Interviewer: How does a nanobody grip a surface where greasy leucines sit among charged side chains and backbone groups that need hydrogen-bond partners? That is the problem posed by this site on the U2A'/phosphoprotein 32 family A C-terminal domain-containing protein from Rhabditomorpha.

The target sequence is: MLCYVKEYDMVRLTVELIDNAPQFINTVRERELNLRGYKIPVIENMGVTRDQFDVIDLTDNDVKRLDNLPLLKRLHTLYLHNNRVQ

The starting nanobody is: QVKLEESGGGSVQAGGSLRLSCAASGHTFDLYIMGWFRQVPGKEREGVARILSGDDSTWYADSVRDRFTISQDNAKNTVYLQMNSLKLEDTAIYYCTLVEIKDGSFSWRDAVWGQGTQVTVSS

This is the structural model for those sequences.
Amino acid sequence: MLCYVKEYDMVRLTVELIDNAPQFINTVRERELNLRGYKIPVIENMGVTRDQFDVIDLTDNDVKRLDNLPLLKRLHTLYLHNNRVQ
Amino acid sequence: QVKLEESGGGSVQAGGSLRLSCAASGHTFDLYIMGWFRQVPGKEREGVARILSGDDSTWYADSVRDRFTISQDNAKNTVYLQMNSLKLEDTAIYYCTLVEIKDGSFSWRDAVWGQGTQVTVSS
């Protein structure tokens, strides 16, 4: 910890969160990453997925802006239900 | 049905600039993403830049960051791509896309695509 502004109560889309999130082949045979319900406020670190997912589910988070959401070759569907995107 | 009309492509020498435009017509959308993909024949298409209609949230591919700027005129449902400091590797067919955000989700499988406009950069 090198800085006071870094706090435990910040909800971040970290590399560790992505690596530990459920990953599965869904009912239409597409690879899906479940990031539901983590209270994530900012999309970041999506490069960690290495474009290995067709679908990412960010339902029930606190995302307001789509900054940092890349146009990946494989990723085609994003769920953002119950977020704050305007 | 929605149609996209692209313009502004052409030939330019390396280091030059071009400005692409894409106007959406037909249906009016509340919240949508417009953007640009490009494709070199024989290669997979890649995302270049995109912008959210609501708050102007943007993203740029690393290969174009700081050289290209995406902007929009929401009253006209039109997006622009200002391309500066063009390089030989920017030569491609550029496709405008639009996808509607419905009920908190979107899929690029449902995107509307333009016919494409050729950008050619020569030395």

Designer: Every structure and outcome here comes from computation, and no affinity is measured. Numbering runs sequentially along each chain, without an antibody scheme. The binder's CDR2 lies against the target loop from Arg65 to Leu71, while CDR3 pairs its backbone with the target's His76, Leu78 and Leu80.

Interviewer: Take Leu52 to Phe in the binder's CDR2. The leucine rests against the target's Leu66. What happens?

Designer: Predicted binding is about the same, so the starting design remains the current lead. The ring also reaches the target's Val85, but the binder's Arg50 stops packing against Leu66, which may cancel the gain.

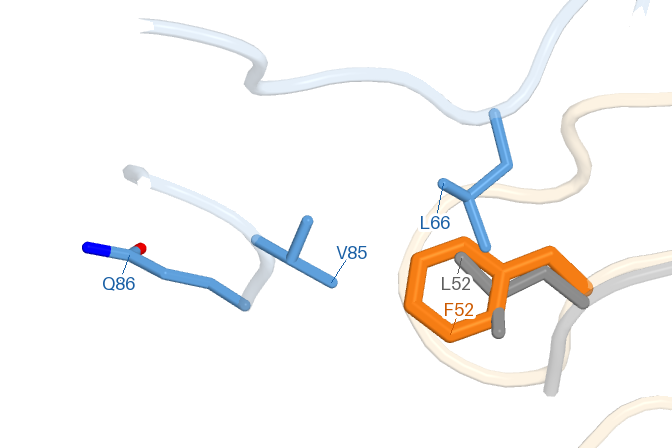
Leu52 to Phe beside Leu66, Val85 and Gln86, with the old side chain gray, the new one orange and target residues blue. The close-ups each come from a single predicted structure, whose polar contacts are dashed; the text counts only contacts that most of the models share.

Interviewer: What about Phe106 to Leu in CDR3? The phenylalanine touches the target's Leu69 and Leu78 and forms a backbone hydrogen bond with Leu78.

Designer: This design is predicted to bind better and becomes the current lead. Leucine keeps both interactions with Leu78 and gives up Leu69. A smaller hydrophobic side chain probably fits more comfortably beside the paired backbones.

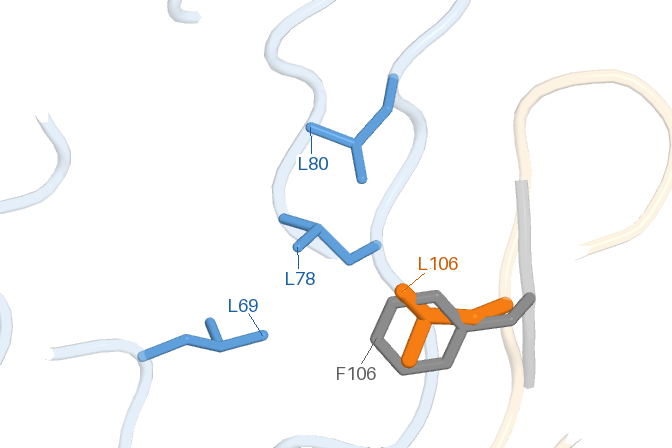
Phe106 to Leu, with the target's Leu69, Leu78 and Leu80.

Interviewer: Now Phe29 to Ser, Leu52 to Phe and Ser107 to Asn. Phe29, in CDR1, has no stable target contact, Leu52 touches Leu66, and Ser107 hydrogen-bonds to the target's Thr77 and His76 backbone.

Designer: Computed binding goes up, and all three carry forward. Ser29 stays off the target, Phe52 adds Val85, and Asn107 keeps only the Thr77 bond. Phe52 alone made little difference earlier, so the gain may come from the other mutations or the combination.

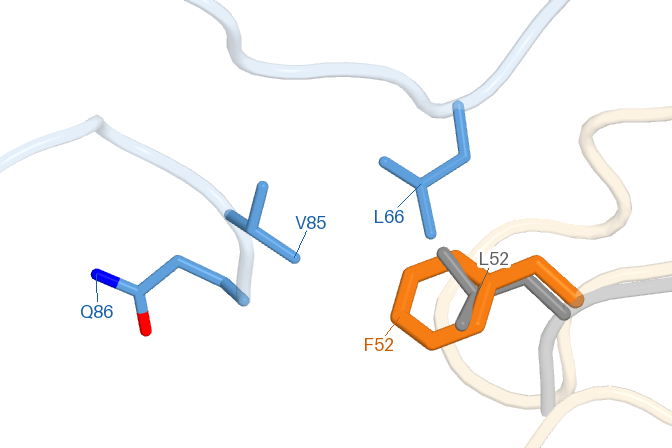
Leu52 to Phe, with the target's Leu66, Val85 and Gln86.

Interviewer: Suppose we combine Phe52 to Val, Asn107 to Gln and Trp108 to Asn. The first two hold the contacts you just described, and Trp108 lies against the target's Leu71 and His76, pairing with the His76 backbone.

Designer: It scores about level with the current lead, which stays. Val52 loses Val85, while Gln107 adds packing against Thr77. Asn108 loses Leu71, keeps His76 and hydrogen-bonds to the target's Leu75 backbone. New polar contact may offset lost hydrophobic contact.

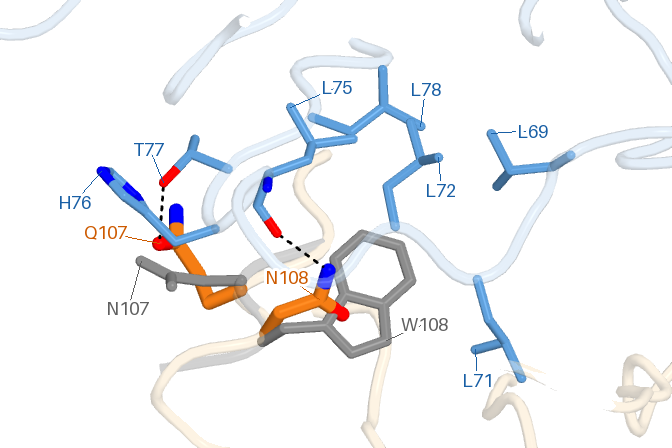
Trp108 to Asn and Asn107 to Gln, near the target's Leu71, Leu75, His76 and Thr77.

Interviewer: And Thr58 to Pro, Gly104 to Thr and Trp108 to Tyr? Thr58 bonds through its backbone to the target's Asp67 and Asn68, Gly104 does so to Leu80 and His81, and Trp108 sits by Leu71 and His76.

Designer: Predicted binding is much weaker, with no reliable placement on the target. Proline lacks a backbone NH and could disrupt the bonding at 58, although any of these mutations might be responsible.

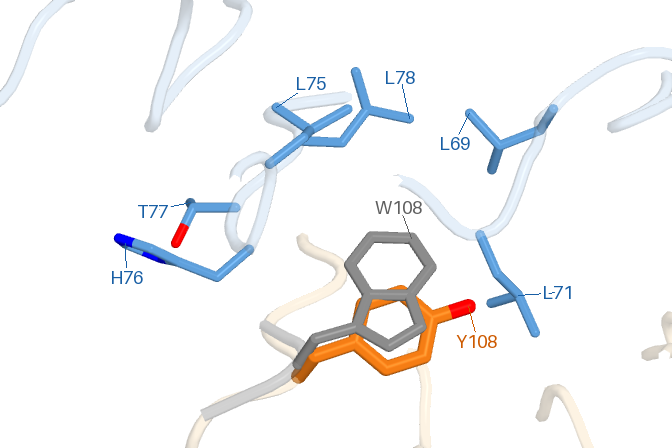
Trp108 to Tyr, with the target's Leu69, Leu71, His76 and Leu78.

Interviewer: Consider Gly54 to Ser, Ser57 to Val and Leu106 to Met. Gly54 makes no lasting contact. Ser57 nestles against the target's Leu66 and Asp67, bonding to the Leu66 backbone, and Leu106 holds Leu78.

Designer: That is expected to be a far weaker binder, and its position is too uncertain to read contacts from. Valine has no hydroxyl to replace serine's, which is one possible cause among the three.

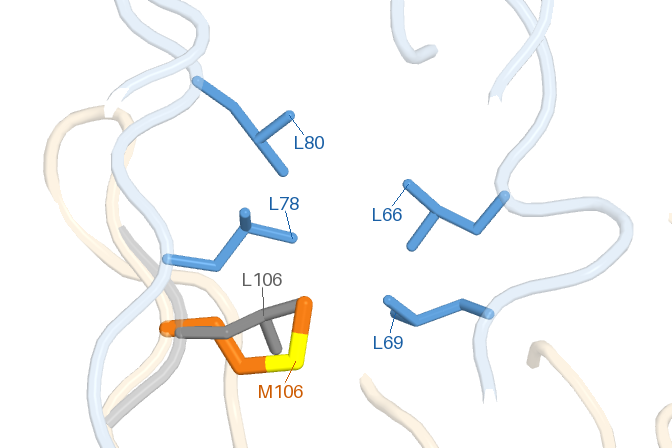
Leu106 to Met, among the target's Leu66, Leu69, Leu78 and Leu80.

Interviewer: What if the only mutation is Ser57 to Arg, replacing that serine beside the target's Leu66 and Asp67?

Designer: Computed binding goes down sharply. Arginine forms a salt bridge with Asp67, but loses the Leu66 backbone bond and brings positive charge near the target's Arg65. The binder's Arg50 also loses its bond to Leu66, and the framework loses contact with the target's Leu71 and Lys73. The long, charged side chain seems to unsettle the wider interface.

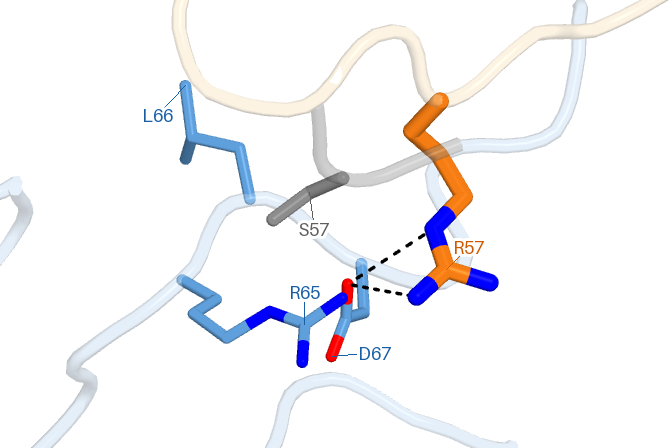
Ser57 to Arg, with the target's Arg65, Leu66 and Asp67.

Interviewer: How about Leu31 to Phe, Phe52 to Ile and Asp103 to Trp? Leu31 touches the target's Gln86, Phe52 covers Leu66 and Val85, and Asp103 only grazes His81.

Designer: The design scores far below the current lead and has no dependable binding orientation. Bulky rings at 31 and 103 could crowd this end of the site, but there are no contacts to confirm that.

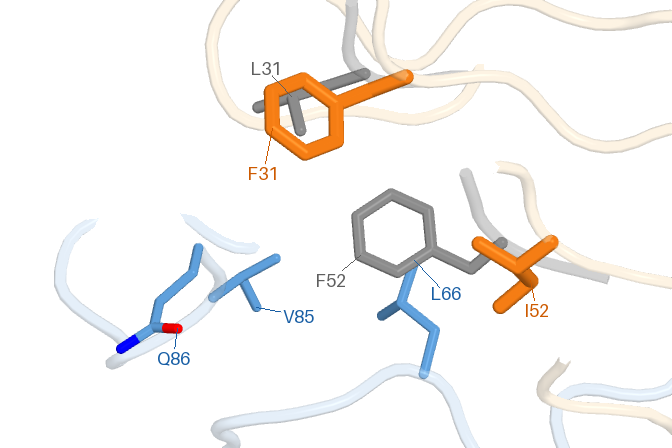
Phe52 to Ile and Leu31 to Phe, near the target's Leu66, Val85 and Gln86.

Interviewer: Then Tyr32 to Arg, Gly104 to Asp and Asn107 to Gln. Tyr32 has no regular target contact, Gly104 pairs with the target's Leu80 and His81 backbone, and Asn107 bonds to Thr77.

Designer: Predicted binding is stronger, making this the current lead. Arg32 stays clear of the target. Asp104 keeps the Leu80 bond and now packs against His81 instead of bonding to it. Gln107 both bonds to and leans on Thr77, and the binder's Trp108 gains the target's Leu69 and Leu78. CDR3 may be seated more snugly, though no single mutation can take the credit.

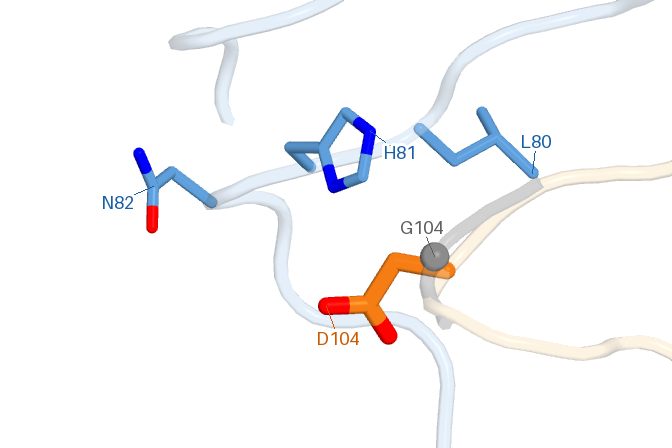
Gly104 to Asp, with the target's Leu80, His81 and Asn82.

Interviewer: What follows from Ile101 to Ala with Leu106 to Gln? In CDR3, Ile101 brushes the target's Leu66 and Val85, while Leu106 packs and pairs with Leu78.

Designer: It is predicted to bind much worse, and no convincing complex emerges. A polar amide probably suits the leucine cluster poorly, and shortening Ile101 might also remove support for the loop.

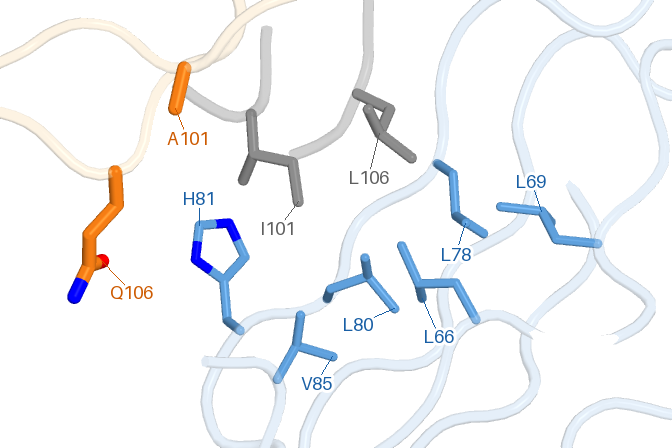
Leu106 to Gln and Ile101 to Ala, overlaid on the earlier design's pose near the target's Leu66, Leu78 and Val85.

Interviewer: And Leu106 to Phe alone, restoring the original residue against the target's Leu78?

Designer: Computed binding goes down a long way. The backbone bond survives, but the ring packs against the target's Leu66 and Leu80 instead of Leu78, and the binder's Trp108 loses Leu69. Leucine is thus favored in both direct comparisons, suggesting that the space suits it better than a ring.

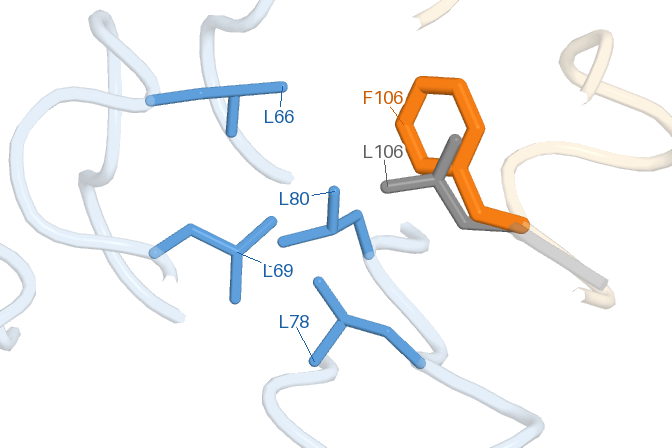
Leu106 to Phe, with the target's Leu66, Leu69, Leu78 and Leu80.

Interviewer: Take Asp104 to Tyr, Leu106 to Thr and Arg109 to His. Asp104 meets the target's Leu80 and His81, and Leu106 meets Leu78. Arg109 forms a salt bridge with the target's Glu30 and bonds to His76.

Designer: This is expected to be a much weaker binder, with its placement unresolved. Histidine is shorter and mostly neutral, so it would struggle to keep the salt bridge, and threonine offers less hydrophobic surface. Their separate effects are unknown.

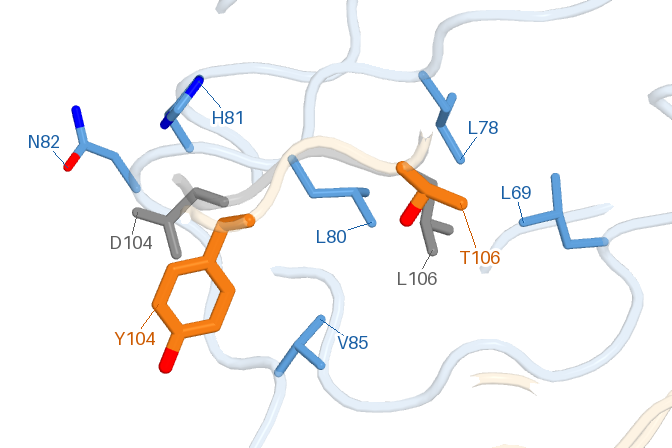
Asp104 to Tyr and Leu106 to Thr, near the target's Leu78, Leu80 and His81.

Interviewer: What of Ile33 to Arg, Ile101 to Leu and Trp108 to Tyr? Ile33, in CDR1, touches the target's Leu66, and Ile101 skims Leu66 and Val85. Trp108 spans Leu69, Leu75, His76 and Leu78.

Designer: Predicted binding is far weaker, again without a trustworthy pose. Arginine may be awkward beside Leu66. Tyr108 has now appeared twice in designs that score poorly, but never alone, so its role is uncertain.

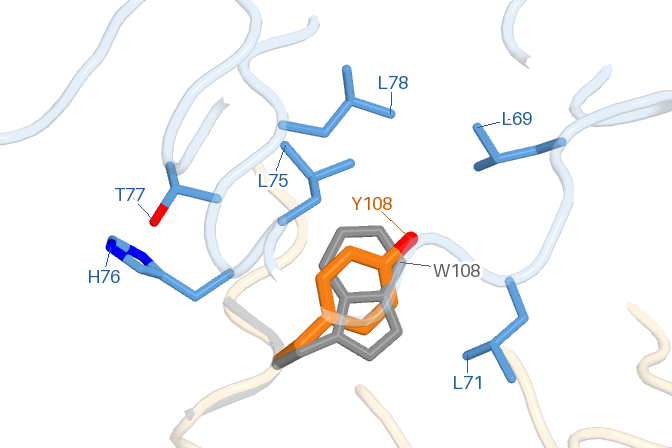
Trp108 to Tyr, beside the target's Leu69, Leu75, His76 and Leu78.

Interviewer: And Ile33 to Asn with Thr58 to Ser? Ile33 contacts the target's Leu66, and the Thr58 backbone bonds to Asp67 and Asn68.

Designer: The pair scores above the current lead and replaces it. Asn33 makes no persistent contact, Ser58 keeps the backbone bonds, and the binder's Ser57 now touches the target's Arg65. CDR2 may settle slightly differently, but the contacts do not clearly explain the gain.

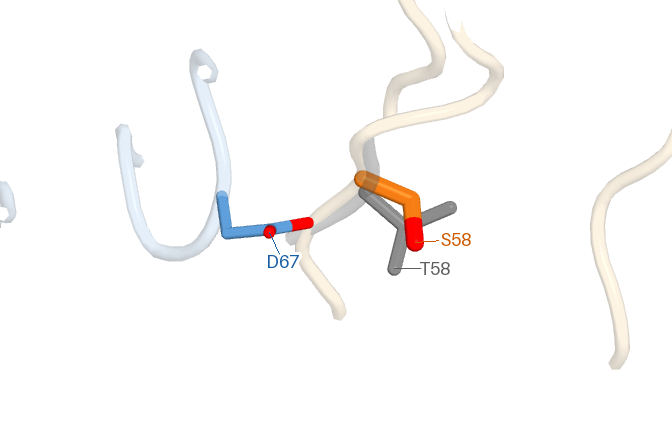
Thr58 to Ser, with the target's Asp67.

Interviewer: How do Gly35 to Tyr, Phe52 to Ile and Ser58 to Arg fare? Gly35, in CDR1, just reaches the target's Leu71, Phe52 covers Leu66, Val85 and Gln86, and Ser58 bonds to Asp67 and Asn68.

Designer: Together they are predicted to bind far worse. Tyr35 packs against Leu71, but Ile52 keeps only Leu66 and Arg58 disengages. The binder's Arg50 loses Leu71 and its Leu66 bond, so the added bulk may be displacing CDR2.

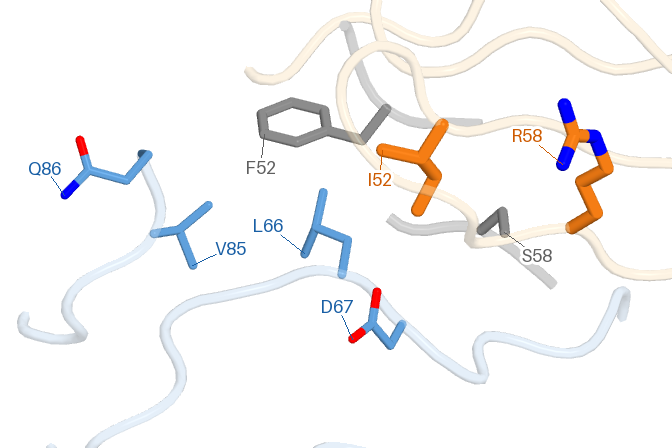
Phe52 to Ile and Ser58 to Arg, near the target's Leu66, Asp67, Val85 and Gln86.

Interviewer: Consider Arg50 to Phe, Ser58 to Gln and Trp59 to Arg. Arg50 bonds to the target's Leu66 and Leu69 backbone, Ser58 to Asp67 and Asn68, and Trp59 lies along Asn68 through Leu71.

Designer: Computed binding goes down steeply. Phe50 touches only Leu71, Gln58 loses its hold, and Arg59 keeps just Leu69 and Leu71. Framework contacts go too. Losing the hydrogen bonds and the broad ring together probably loosens the grip on this loop.

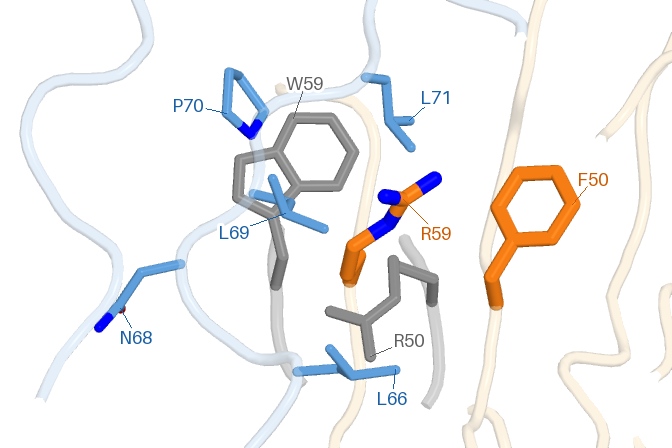
Trp59 to Arg and Arg50 to Phe, along the target's Leu66, Asn68, Leu69, Pro70 and Leu71.

Interviewer: Which design is best overall?

Designer: The one that introduces Asn33 and Ser58, and also carries Ser29, Arg32, Phe52, Asp104, Leu106 and Gln107. It is predicted to bind far better than the start, with a confidently modelled interface.

Its sequence is: QVKLEESGGGSVQAGGSLRLSCAASGHTSDLRNMGWFRQVPGKEREGVARIFSGDDSSWYADSVRDRFTISQDNAKNTVYLQMNSLKLEDTAIYYCTLVEIKDDSLQWRDAVWGQGTQVTVSS

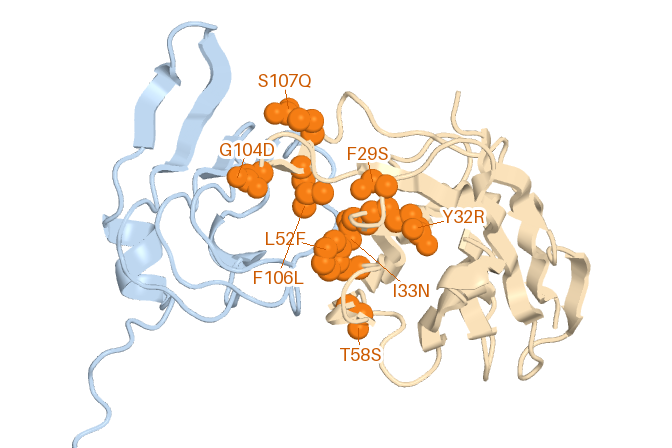
The whole final complex, with the target pale blue, the binder pale orange and side chains that differ from the start as orange spheres.

Interviewer: So what does this target want from a binder?

Designer: The predictions favor a CDR3 that pairs with the target's His76, Leu78 and Leu80 backbone, with a medium-sized hydrophobic residue, leucine, at 106. The best design adds Gln107 on Thr77, Arg109 against Glu30 and Trp108 across the leucines, though Asn108 is tolerated in one combination.

In CDR2, they favor Arg50 bonding to the target backbone, small hydroxyl-bearing residues at 57 and 58, Trp59 along the loop and Asp55 opposite the target's Arg65. Position 52 accepts several hydrophobic residues. The binder's framework contributes Phe37 on Leu71 and Glu44 against Lys73.

The clearest things to avoid are Phe106 and Arg57, each disfavored on its own. Polar residues at 106 and long ones at 58 look risky, but only from combined mutations. Throughout, a new contact is a poor trade if it disturbs the backbone hydrogen bonds around it.